User: How does an antibody grip a surface that mixes oily side chains, charged groups and exposed backbone? The target is a GIY-YIG domain-containing protein from Gammaproteobacteria.

Target: MNADKPWFIYLLRCADNSLYAGVTTDISRRLLEHNTCNVKGAKYTRVRRPVTLAYAEPANTRQQACQREYQIRKLSKTKKEQLVNSYIKTQL

Starting antibody Fv: VH: QVQLVQSGAEVKKPGSSVKVSCKASGYDFVGASISWVRQAPGQGLEYLGYIYPRTDFINYNEKFKGRVTITADKSTSTAYMELSSLRSEDTAVYYCARVILFLTYTLAMDVWGQGTMVTVSS VL: DVVMTQSPLSLPVTLGQPASISCRSSQSLLNLFGVNALNWFQQRPGQSPRRLIYKASNRASGVPDRFSGSGSGTDFTLKISRVEAEDVGVYYCMQGTYESVTFGQGTKLEIK

Computed backbone of the complex, before any changes:
Amino acid sequence: MNADKPWFIYLLRCADNSLYAGVTTDISRRLLEHNTCNVKGAKYTRVRRPVTLAYAEPANTRQQACQREYQIRKLSKTKKEQLVNSYIKTQL
Amino acid sequence: QVQLVQSGAEVKKPGSSVKVSCKASGYDFVGASISWVRQAPGQGLEYLGYIYPRTDFINYNEKFKGRVTITADKSTSTAYMELSSLRSEDTAVYYCARVILFLTYTLAMDVWGQGTMVTVSS
Amino acid sequence: DVVMTQSPLSLPVTLGQPASISCRSSQSLLNLFGVNALNWFQQRPGQSPRRLIYKASNRASGVPDRFSGSGSGTDFTLKISRVEAEDVGVYYCMQGTYESVTFGQGTKLEIK
Repeated sequence: MNADKPWFIYLLRCADNSLYAGVTTDISRRLLEHNTCNVKGAKYTRVRRPVTLAYAEPANTRQQACQREYQIRKLSKTKKEQLVNSYIKTQL
Repeated sequence: QVQLVQSGAEVKKPGSSVKVSCKASGYDFVGASISWVRQAPGQGLEYLGYIYPRTDFINYNEKFKGRVTITADKSTSTAYMELSSLRSEDTAVYYCARVILFLTYTLAMDVWGQGTMVTVSS
Repeated sequence: DVVMTQSPLSLPVTLGQPASISCRSSQSLLNLFGVNALNWFQQRPGQSPRRLIYKASNRASGVPDRFSGSGSGTDFTLKISRVEAEDVGVYYCMQGTYESVTFGQGTKLEIK
């Protein structure tokens, strides 16, 4: 049994083709919240539904996940797209 | 071409430790994970754990928690597995394998190292 | 913990005949994305394992089309439509998520 839940850093593909970064301990729940919940979702994604998962990576702690999220948020659209594309390439 | 090359065979005494290396090439080392799997003679495959080097996230098989330590050196693209307090039951071939973490929260092991025989004998 | 159970553990097959290997999971492997966290591996004698199937039914690159995977939830099957001599070896199923990885016991395929 795993003692600790991992944290995940993720990117969502929005309906306007933009990318939104976030962190969570439960990607499935968070994706549902972004698409359906007006209280727990985010303002950015609420007006850009539907959203789909485009990128994910695990981290050990919330602090590490938040630091990584901040780094990703500072990337240009082009560099975020490169991150998404390189992630897909490692799956091949 | 993706390759995982492991360190050479080891002969160890009970109670000691072993550290096996797995040098990766041909892909972005920090963007994929490395797992460790062992196989005792004539037996099946047994998962030990994996590491995601970009964030040092690690998953361990609970059976080995406290005895196994998995690390990665990003500068040399090398993963390591150290097993302590060795017993004769730890005699096995130890494999590293590249892990693909899919967006659907599932994983696969797509490329395997050649294996490292570790023999624990008095 | 997820337990993976294969049957049979030993599978003698006549050349050119089909073979079928079952893998059962103690918990459903179907996730909320509609994907099964199930893999199949082949280990030929004296070799490292190689990937055959991922996500229950996706054939890996370079794997002959006589290999197919099927099933969902707790029951999965690996089929070889026509066994060849090179197919001799041990076949493993594996459940794999970001948080949990478990191998089945293996099925030894032999030519009789």

Expert: It has to cover nonpolar patches while giving polar groups partners to replace the water they lose. Every structure and binding verdict here is computed, not measured. Antibody residues carry HC or LC, for heavy or light chain, and are numbered sequentially along each chain; unprefixed residues are the target's. Each step is compared with the reference, the best design so far.

User: HC Phe57, in CDR-H2, rests against Pro6, Pro58, Ala59 and Asn60. Does HC p.Phe57Leu bind less well than the starting design?

Expert: Yes, far less well by prediction, so the start remains the reference. The variant cannot be placed reliably on the target, but leucine may be a poor substitute for a broad, flat ring.

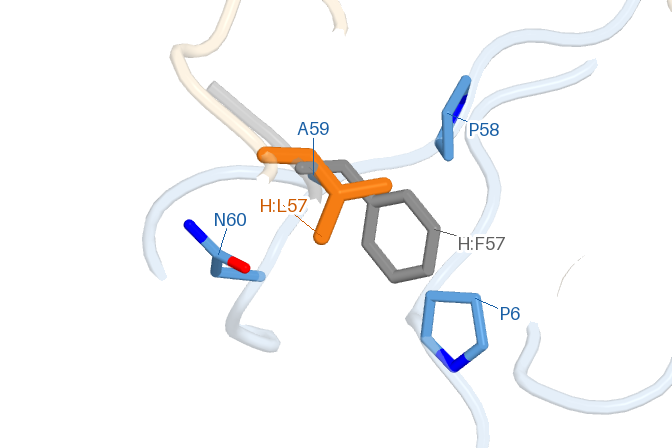
HC p.Phe57Leu, with the old side chain gray, the new one orange, and target Pro6, Pro58, Ala59 and Asn60 blue. Each close-up shows one of several predicted models, with close polar atoms joined by dashes; the description keeps to bonds found in a majority of the models.

User: LC Tyr98, in CDR-L3, touches Phe8 and hydrogen-bonds to Tyr87. Assuming it were changed along with that same HC ring, would HC p.Phe57Tyr/LC p.Tyr98Pro beat the reference?

Expert: Most likely, yes. Predicted binding improves, and both mutations carry forward. HC Tyr57 keeps the ring's partners, while LC Pro98 touches Phe8 without the Tyr87 bond. LC Glu99 gains Lys5, and HC Leu101 loses Pro58. Neither mutation can be credited alone.

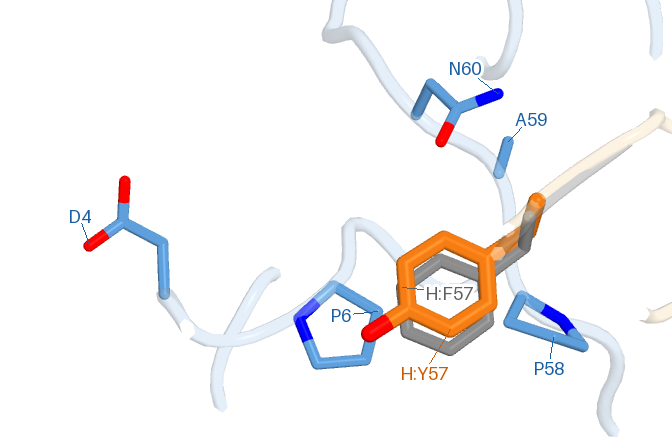
HC p.Phe57Tyr beside target Pro6, Pro58, Ala59 and Asn60.

User: HC Ala32, in CDR-H1, has no steady target contact. Is HC p.Ala32Ile likely to strengthen binding?

Expert: Yes, a gain is predicted, and this becomes the reference. Isoleucine reaches Thr90, probably filling space that alanine leaves empty. LC Tyr54 also meets Leu92.

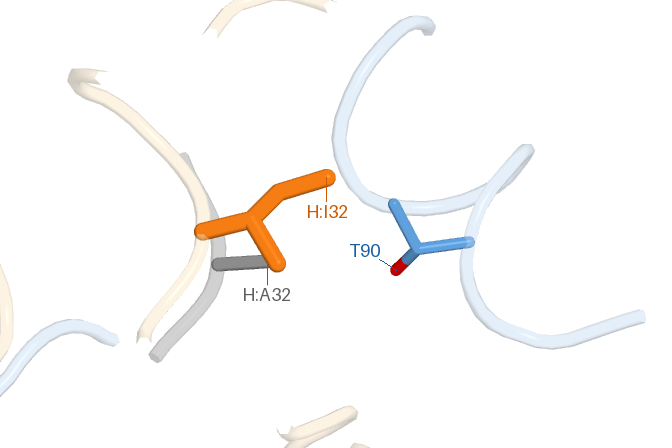
HC p.Ala32Ile beside target Thr90.

User: With HC Ile32 now against Thr90, does HC p.Ile32Gln weaken binding?

Expert: No, predicted binding looks unaffected, and isoleucine stays. Glutamine also reaches Thr90, suggesting that reach matters more than oiliness here. HC Leu101 regains Pro58, while LC Tyr54 leaves Leu92.

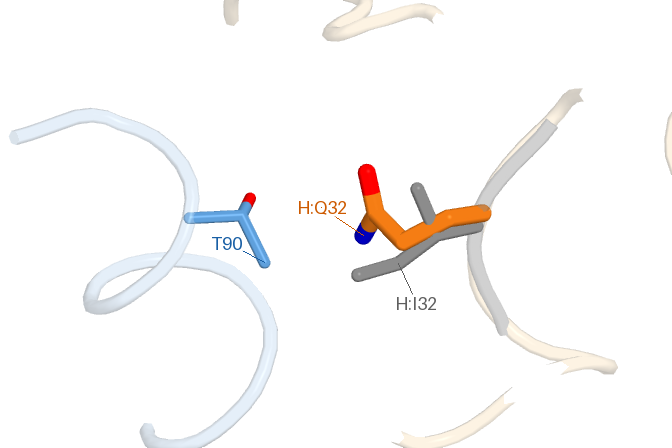
HC p.Ile32Gln beside target Thr90.

User: HC Asp56, in CDR-H2, makes a backbone hydrogen bond to Asn60. Is HC p.Asp56Met an upgrade?

Expert: No, it is predicted to be a sideways move, so the reference holds. The bond survives, presumably because it does not involve the side chain, though the contact between LC Tyr54 and Leu92 is lost.

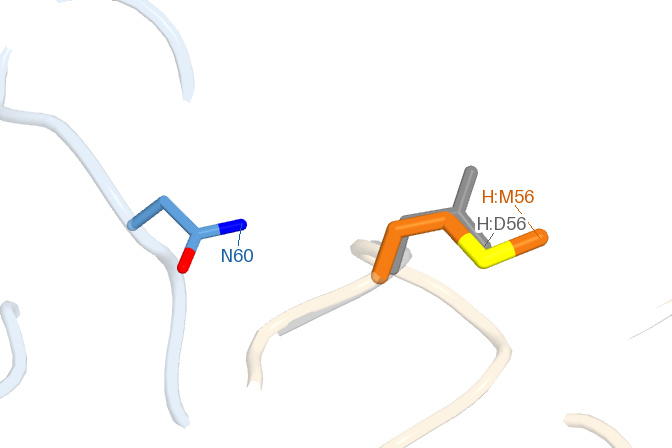
HC p.Asp56Met beside target Asn60.

User: HC Tyr105, in CDR-H3, lies against Phe8 and Ile27. Is the interaction likely to be reinforced by HC p.Tyr105Met?

Expert: Yes, the predicted gain is large, and this is the new reference. Methionine keeps both partners, HC Leu101 gains Ala56 and LC Phe33 gains Ile27, although LC Tyr54 loses Leu92. A flexible, nonpolar chain may fit this oily patch better than a rigid ring, letting neighbouring residues settle closer.

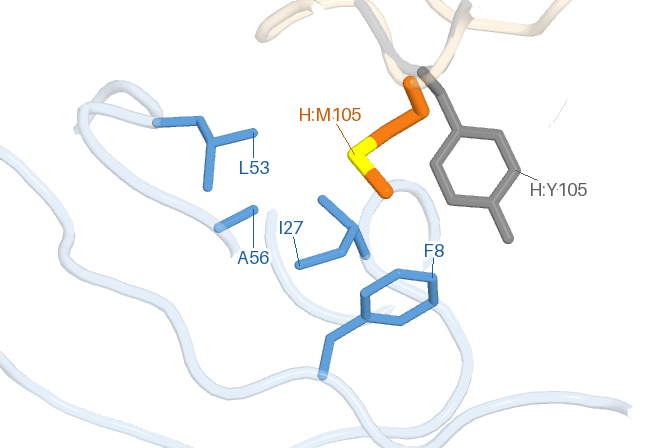
HC p.Tyr105Met among target Phe8, Ile27, Leu53 and Ala56.

User: In the same loop, HC Ile100 touches Thr90, while HC Met105 covers Phe8 and Ile27. Does HC p.Ile100Gln/p.Met105Asn bind less well than the reference?

Expert: Yes, far less well in the prediction, and it is set aside. No trustworthy bound arrangement emerges. Burying polar amides where nonpolar chains sat is plausibly costly, but either mutation could be responsible.

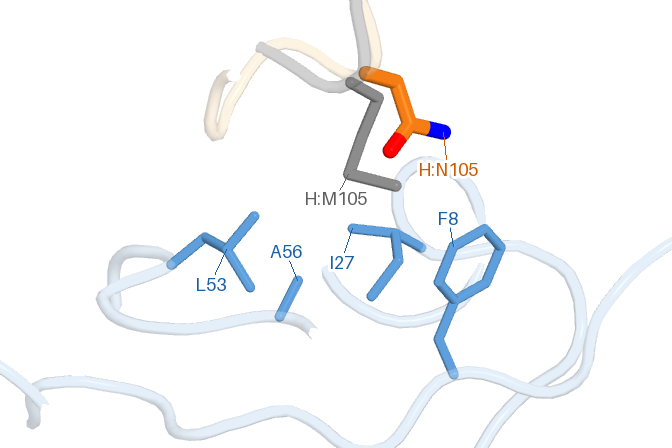
HC p.Met105Asn, overlaid on the earlier design's pose, near target Phe8, Ile27, Leu53 and Ala56.

User: HC Tyr57 spans Pro6, Pro58, Ala59 and Asn60. If HC p.Tyr57Gly were built, would it beat the reference?

Expert: Probably not; it is expected to fall far short. Glycine loses Pro6 and only grazes the others, and LC Phe33 leaves Ile27. Together with the leucine result, this suggests the prolines favor an aromatic face.

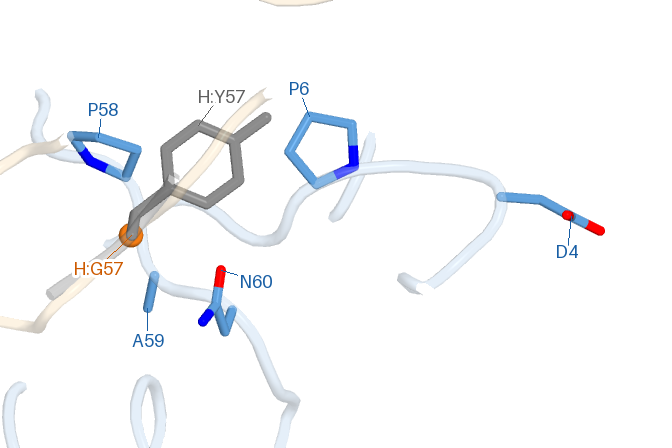
HC p.Tyr57Gly beside target Pro6, Pro58, Ala59 and Asn60.

User: HC Tyr52, in CDR-H2, leans on Glu57 and Pro58 and hydrogen-bonds to that glutamate. Is HC p.Tyr52Phe likely to strengthen binding?

Expert: No, it is modelled as neutral, so tyrosine stays. The ring keeps both partners without the hydrogen bond, which may therefore add little. Elsewhere, LC Tyr54 gains Leu92 and LC Glu99 loses Pro6.

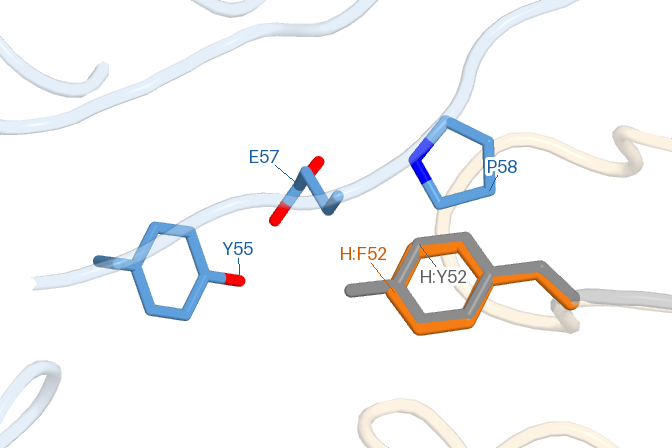
HC p.Tyr52Phe beside target Tyr55, Glu57 and Pro58.

User: Given the backbone bond from HC Asp56 to Asn60, does HC p.Asp56Gly weaken binding?

Expert: No, computed binding looks unaffected, and the reference stands. The bond persists with glycine, as with methionine, so the main chain appears to do the work.

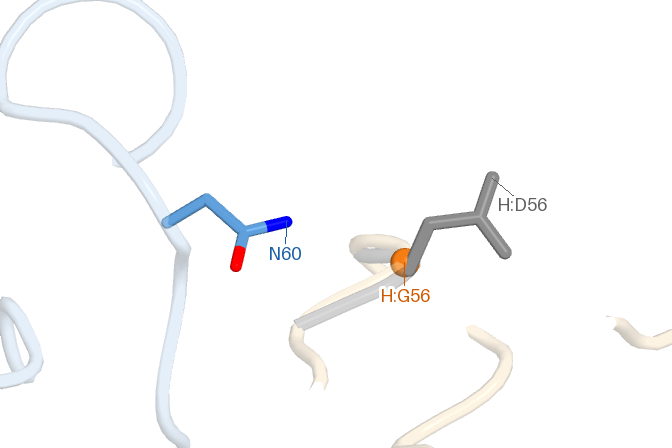
HC p.Asp56Gly beside target Asn60.

User: HC Tyr57 still covers Pro6 and Pro58 through Asn60. Is HC p.Tyr57Phe an upgrade?

Expert: No, the prediction is a sideways move, and tyrosine is kept. The contacts are unchanged, so the hydroxyl seems dispensable. That hints that LC p.Tyr98Pro drove the earlier paired gain, though the surrounding design has since changed.

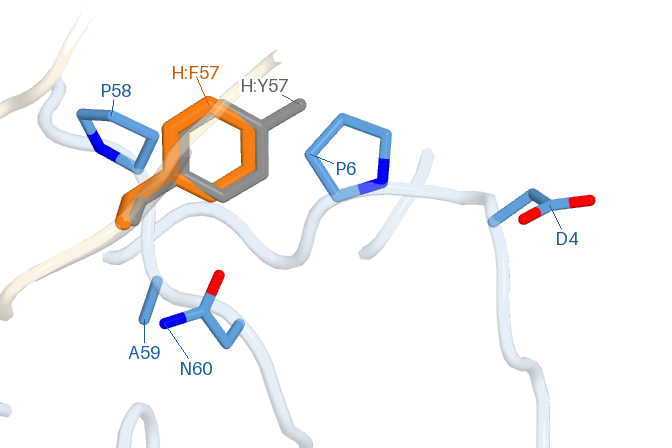
HC p.Tyr57Phe beside target Pro6, Pro58, Ala59 and Asn60.

User: HC Tyr52 holds Glu57 and Pro58. HC Leu101, in CDR-H3, touches Ala56 and makes backbone hydrogen bonds to Tyr87 and Gln91. Is the interaction likely to be reinforced by HC p.Tyr52Met/p.Leu101Tyr?

Expert: No, it is predicted to be badly undermined, and the pair is dropped. HC Met52 retains only Pro58. HC Tyr101 keeps the backbone bonds but trades Ala56 for packing against Pro58 and Tyr87. HC Thr55 gains contacts, while LC Phe33 loses Ile27. The missing ring, the added bulk or both may be to blame.

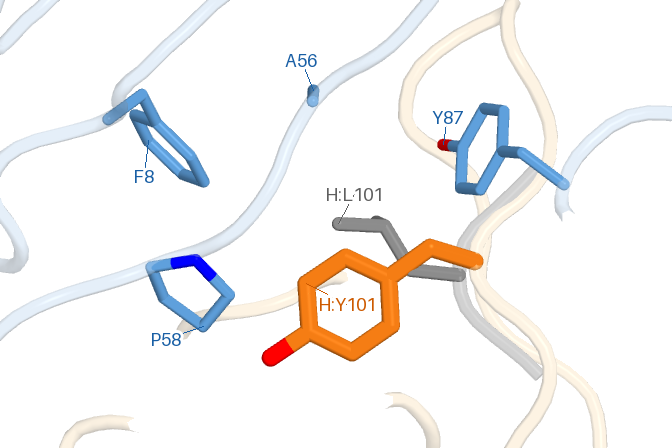
HC p.Leu101Tyr among target Phe8, Ala56, Pro58 and Tyr87.

User: HC Arg54, in CDR-H2, forms a salt bridge with Glu57 and a hydrogen bond to Tyr55, while lying against the like-charged Arg68. HC Leu103, in CDR-H3, contacts Leu53, Ala54, Tyr55 and Tyr87, with a backbone bond to Gln91. Does HC p.Arg54Ser/p.Leu103Trp bind less well?

Expert: Yes, predicted binding is far weaker, so the reference holds. Serine loses the salt bridge and hydrogen bond, merely brushing Glu57 and Arg68. Tryptophan gives up Ala54 and Tyr55 while engaging Tyr87 and Gln91 further, and HC Leu101 leaves Ala56. Lost charge pairing and crowding are both plausible causes, and this step cannot separate them.

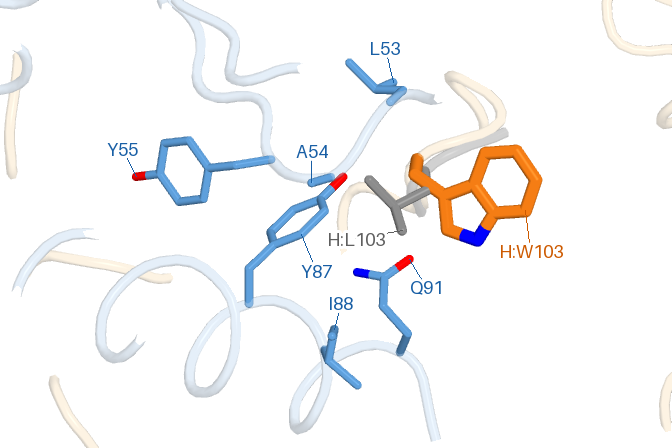
HC p.Leu103Trp among target Leu53, Ala54, Tyr55, Tyr87 and Gln91.

User: HC Tyr52 meets Glu57 and Pro58, and HC Tyr57 covers the proline patch. Assuming HC p.Tyr52Gln/p.Tyr57Phe were built, would it beat the reference?

Expert: Probably not; it is predicted to fall short. HC Phe57 keeps its partners, but HC Gln52 loses Glu57. Since HC p.Tyr57Phe alone is neutral, glutamine is the likely cause, perhaps because it cannot replace the ring's packing.

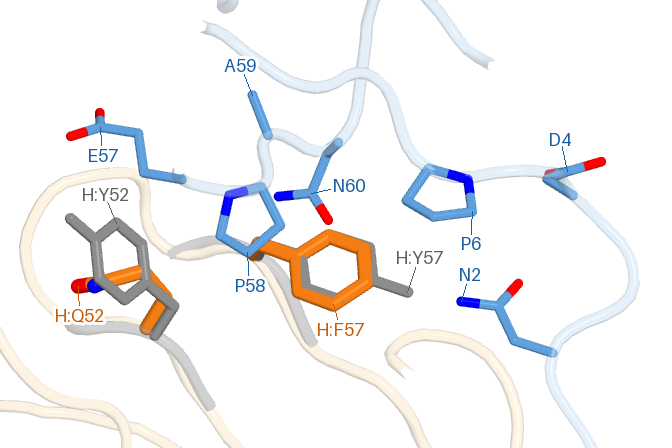
HC p.Tyr52Gln/p.Tyr57Phe beside target Pro6, Glu57, Pro58, Ala59 and Asn60.

User: LC Leu32, in CDR-L1, touches Ser28. Is LC p.Leu32Asp likely to strengthen binding?

Expert: No, the expected effect is neutral, and leucine stays. Aspartate keeps the contact and adds a hydrogen bond to Ser28, while LC Phe33 loses Leu31. The new bond may only repay the cost of stripping water from a charge.

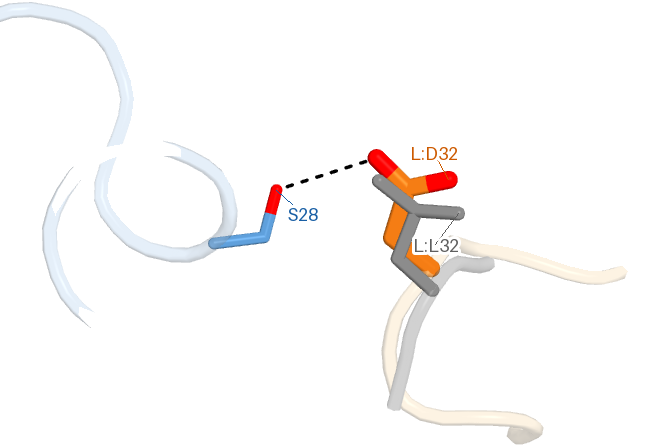
LC p.Leu32Asp beside target Ser28.

User: HC Phe102, in CDR-H3, rests on Gln91, and LC Leu32 on Ser28. Does HC p.Phe102Gly/LC p.Leu32Asp weaken binding?

Expert: No, predicted binding is about the same, and the reference is unchanged. Glycine only skims Tyr87 and Gln91. Aspartate again bonds to Ser28, here near the like-charged Asp26. HC Leu103 loses Tyr55, and LC Phe33 loses Leu31. With aspartate neutral alone, this particular ring appears to contribute little.

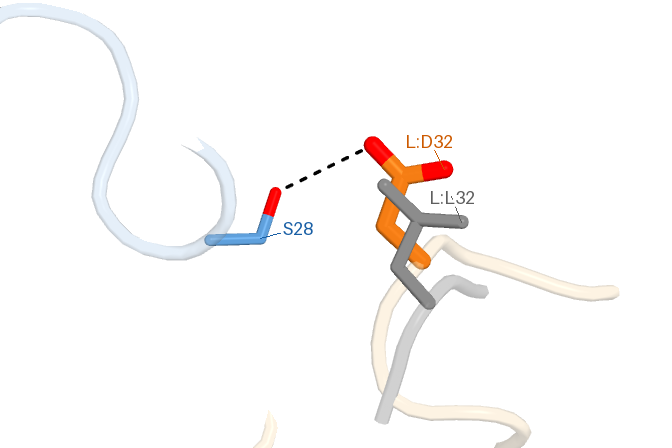
LC p.Leu32Asp next to target Ser28.

User: Which design comes out best overall?

Expert: The one carrying HC p.Ala32Ile/p.Phe57Tyr/p.Tyr105Met and LC p.Tyr98Pro. It is predicted to bind far better than the start, with a confidently modelled interface.

Final design: VH: QVQLVQSGAEVKKPGSSVKVSCKASGYDFVGISISWVRQAPGQGLEYLGYIYPRTDYINYNEKFKGRVTITADKSTSTAYMELSSLRSEDTAVYYCARVILFLTMTLAMDVWGQGTMVTVSS VL: DVVMTQSPLSLPVTLGQPASISCRSSQSLLNLFGVNALNWFQQRPGQSPRRLIYKASNRASGVPDRFSGSGSGTDFTLKISRVEAEDVGVYYCMQGTPESVTFGQGTKLEIK

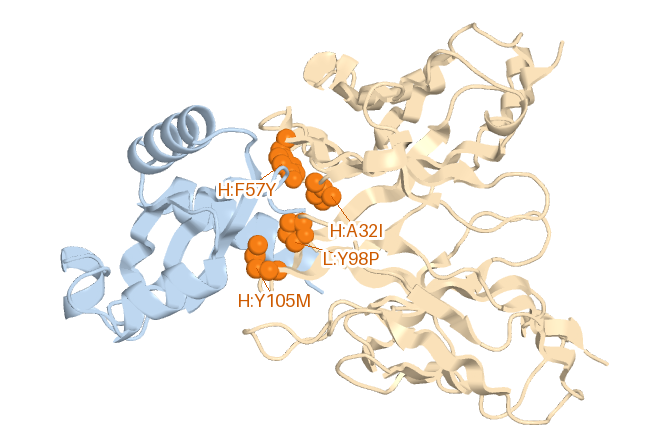
The final complex, with the target pale blue, the antibody pale orange and side chains that differ from the start as orange spheres.

User: What does this target want from a binder?

Expert: The predictions favor an interface carried by CDR-H2 and CDR-H3. They call for aromatic rings, tyrosine or phenylalanine, at HC 57 over Pro6 and Pro58 and at HC 52 against Glu57. They also favor flexible, nonpolar methionine at HC 105 against Phe8 and Ile27, a side chain at HC 32 long enough to reach Thr90, and possibly proline at LC 98.

Keeping the HC Arg54 salt bridge and the aliphatic HC Ile100, HC Leu101 and HC Leu103 looks prudent, though that evidence comes only from paired mutations. HC 56, HC 102 and LC 32 tolerate the changes tried. The predictions argue against removing either of those CDR-H2 rings and, less certainly, against putting polar amides or bulky aromatics in place of the aliphatic contacts of CDR-H3.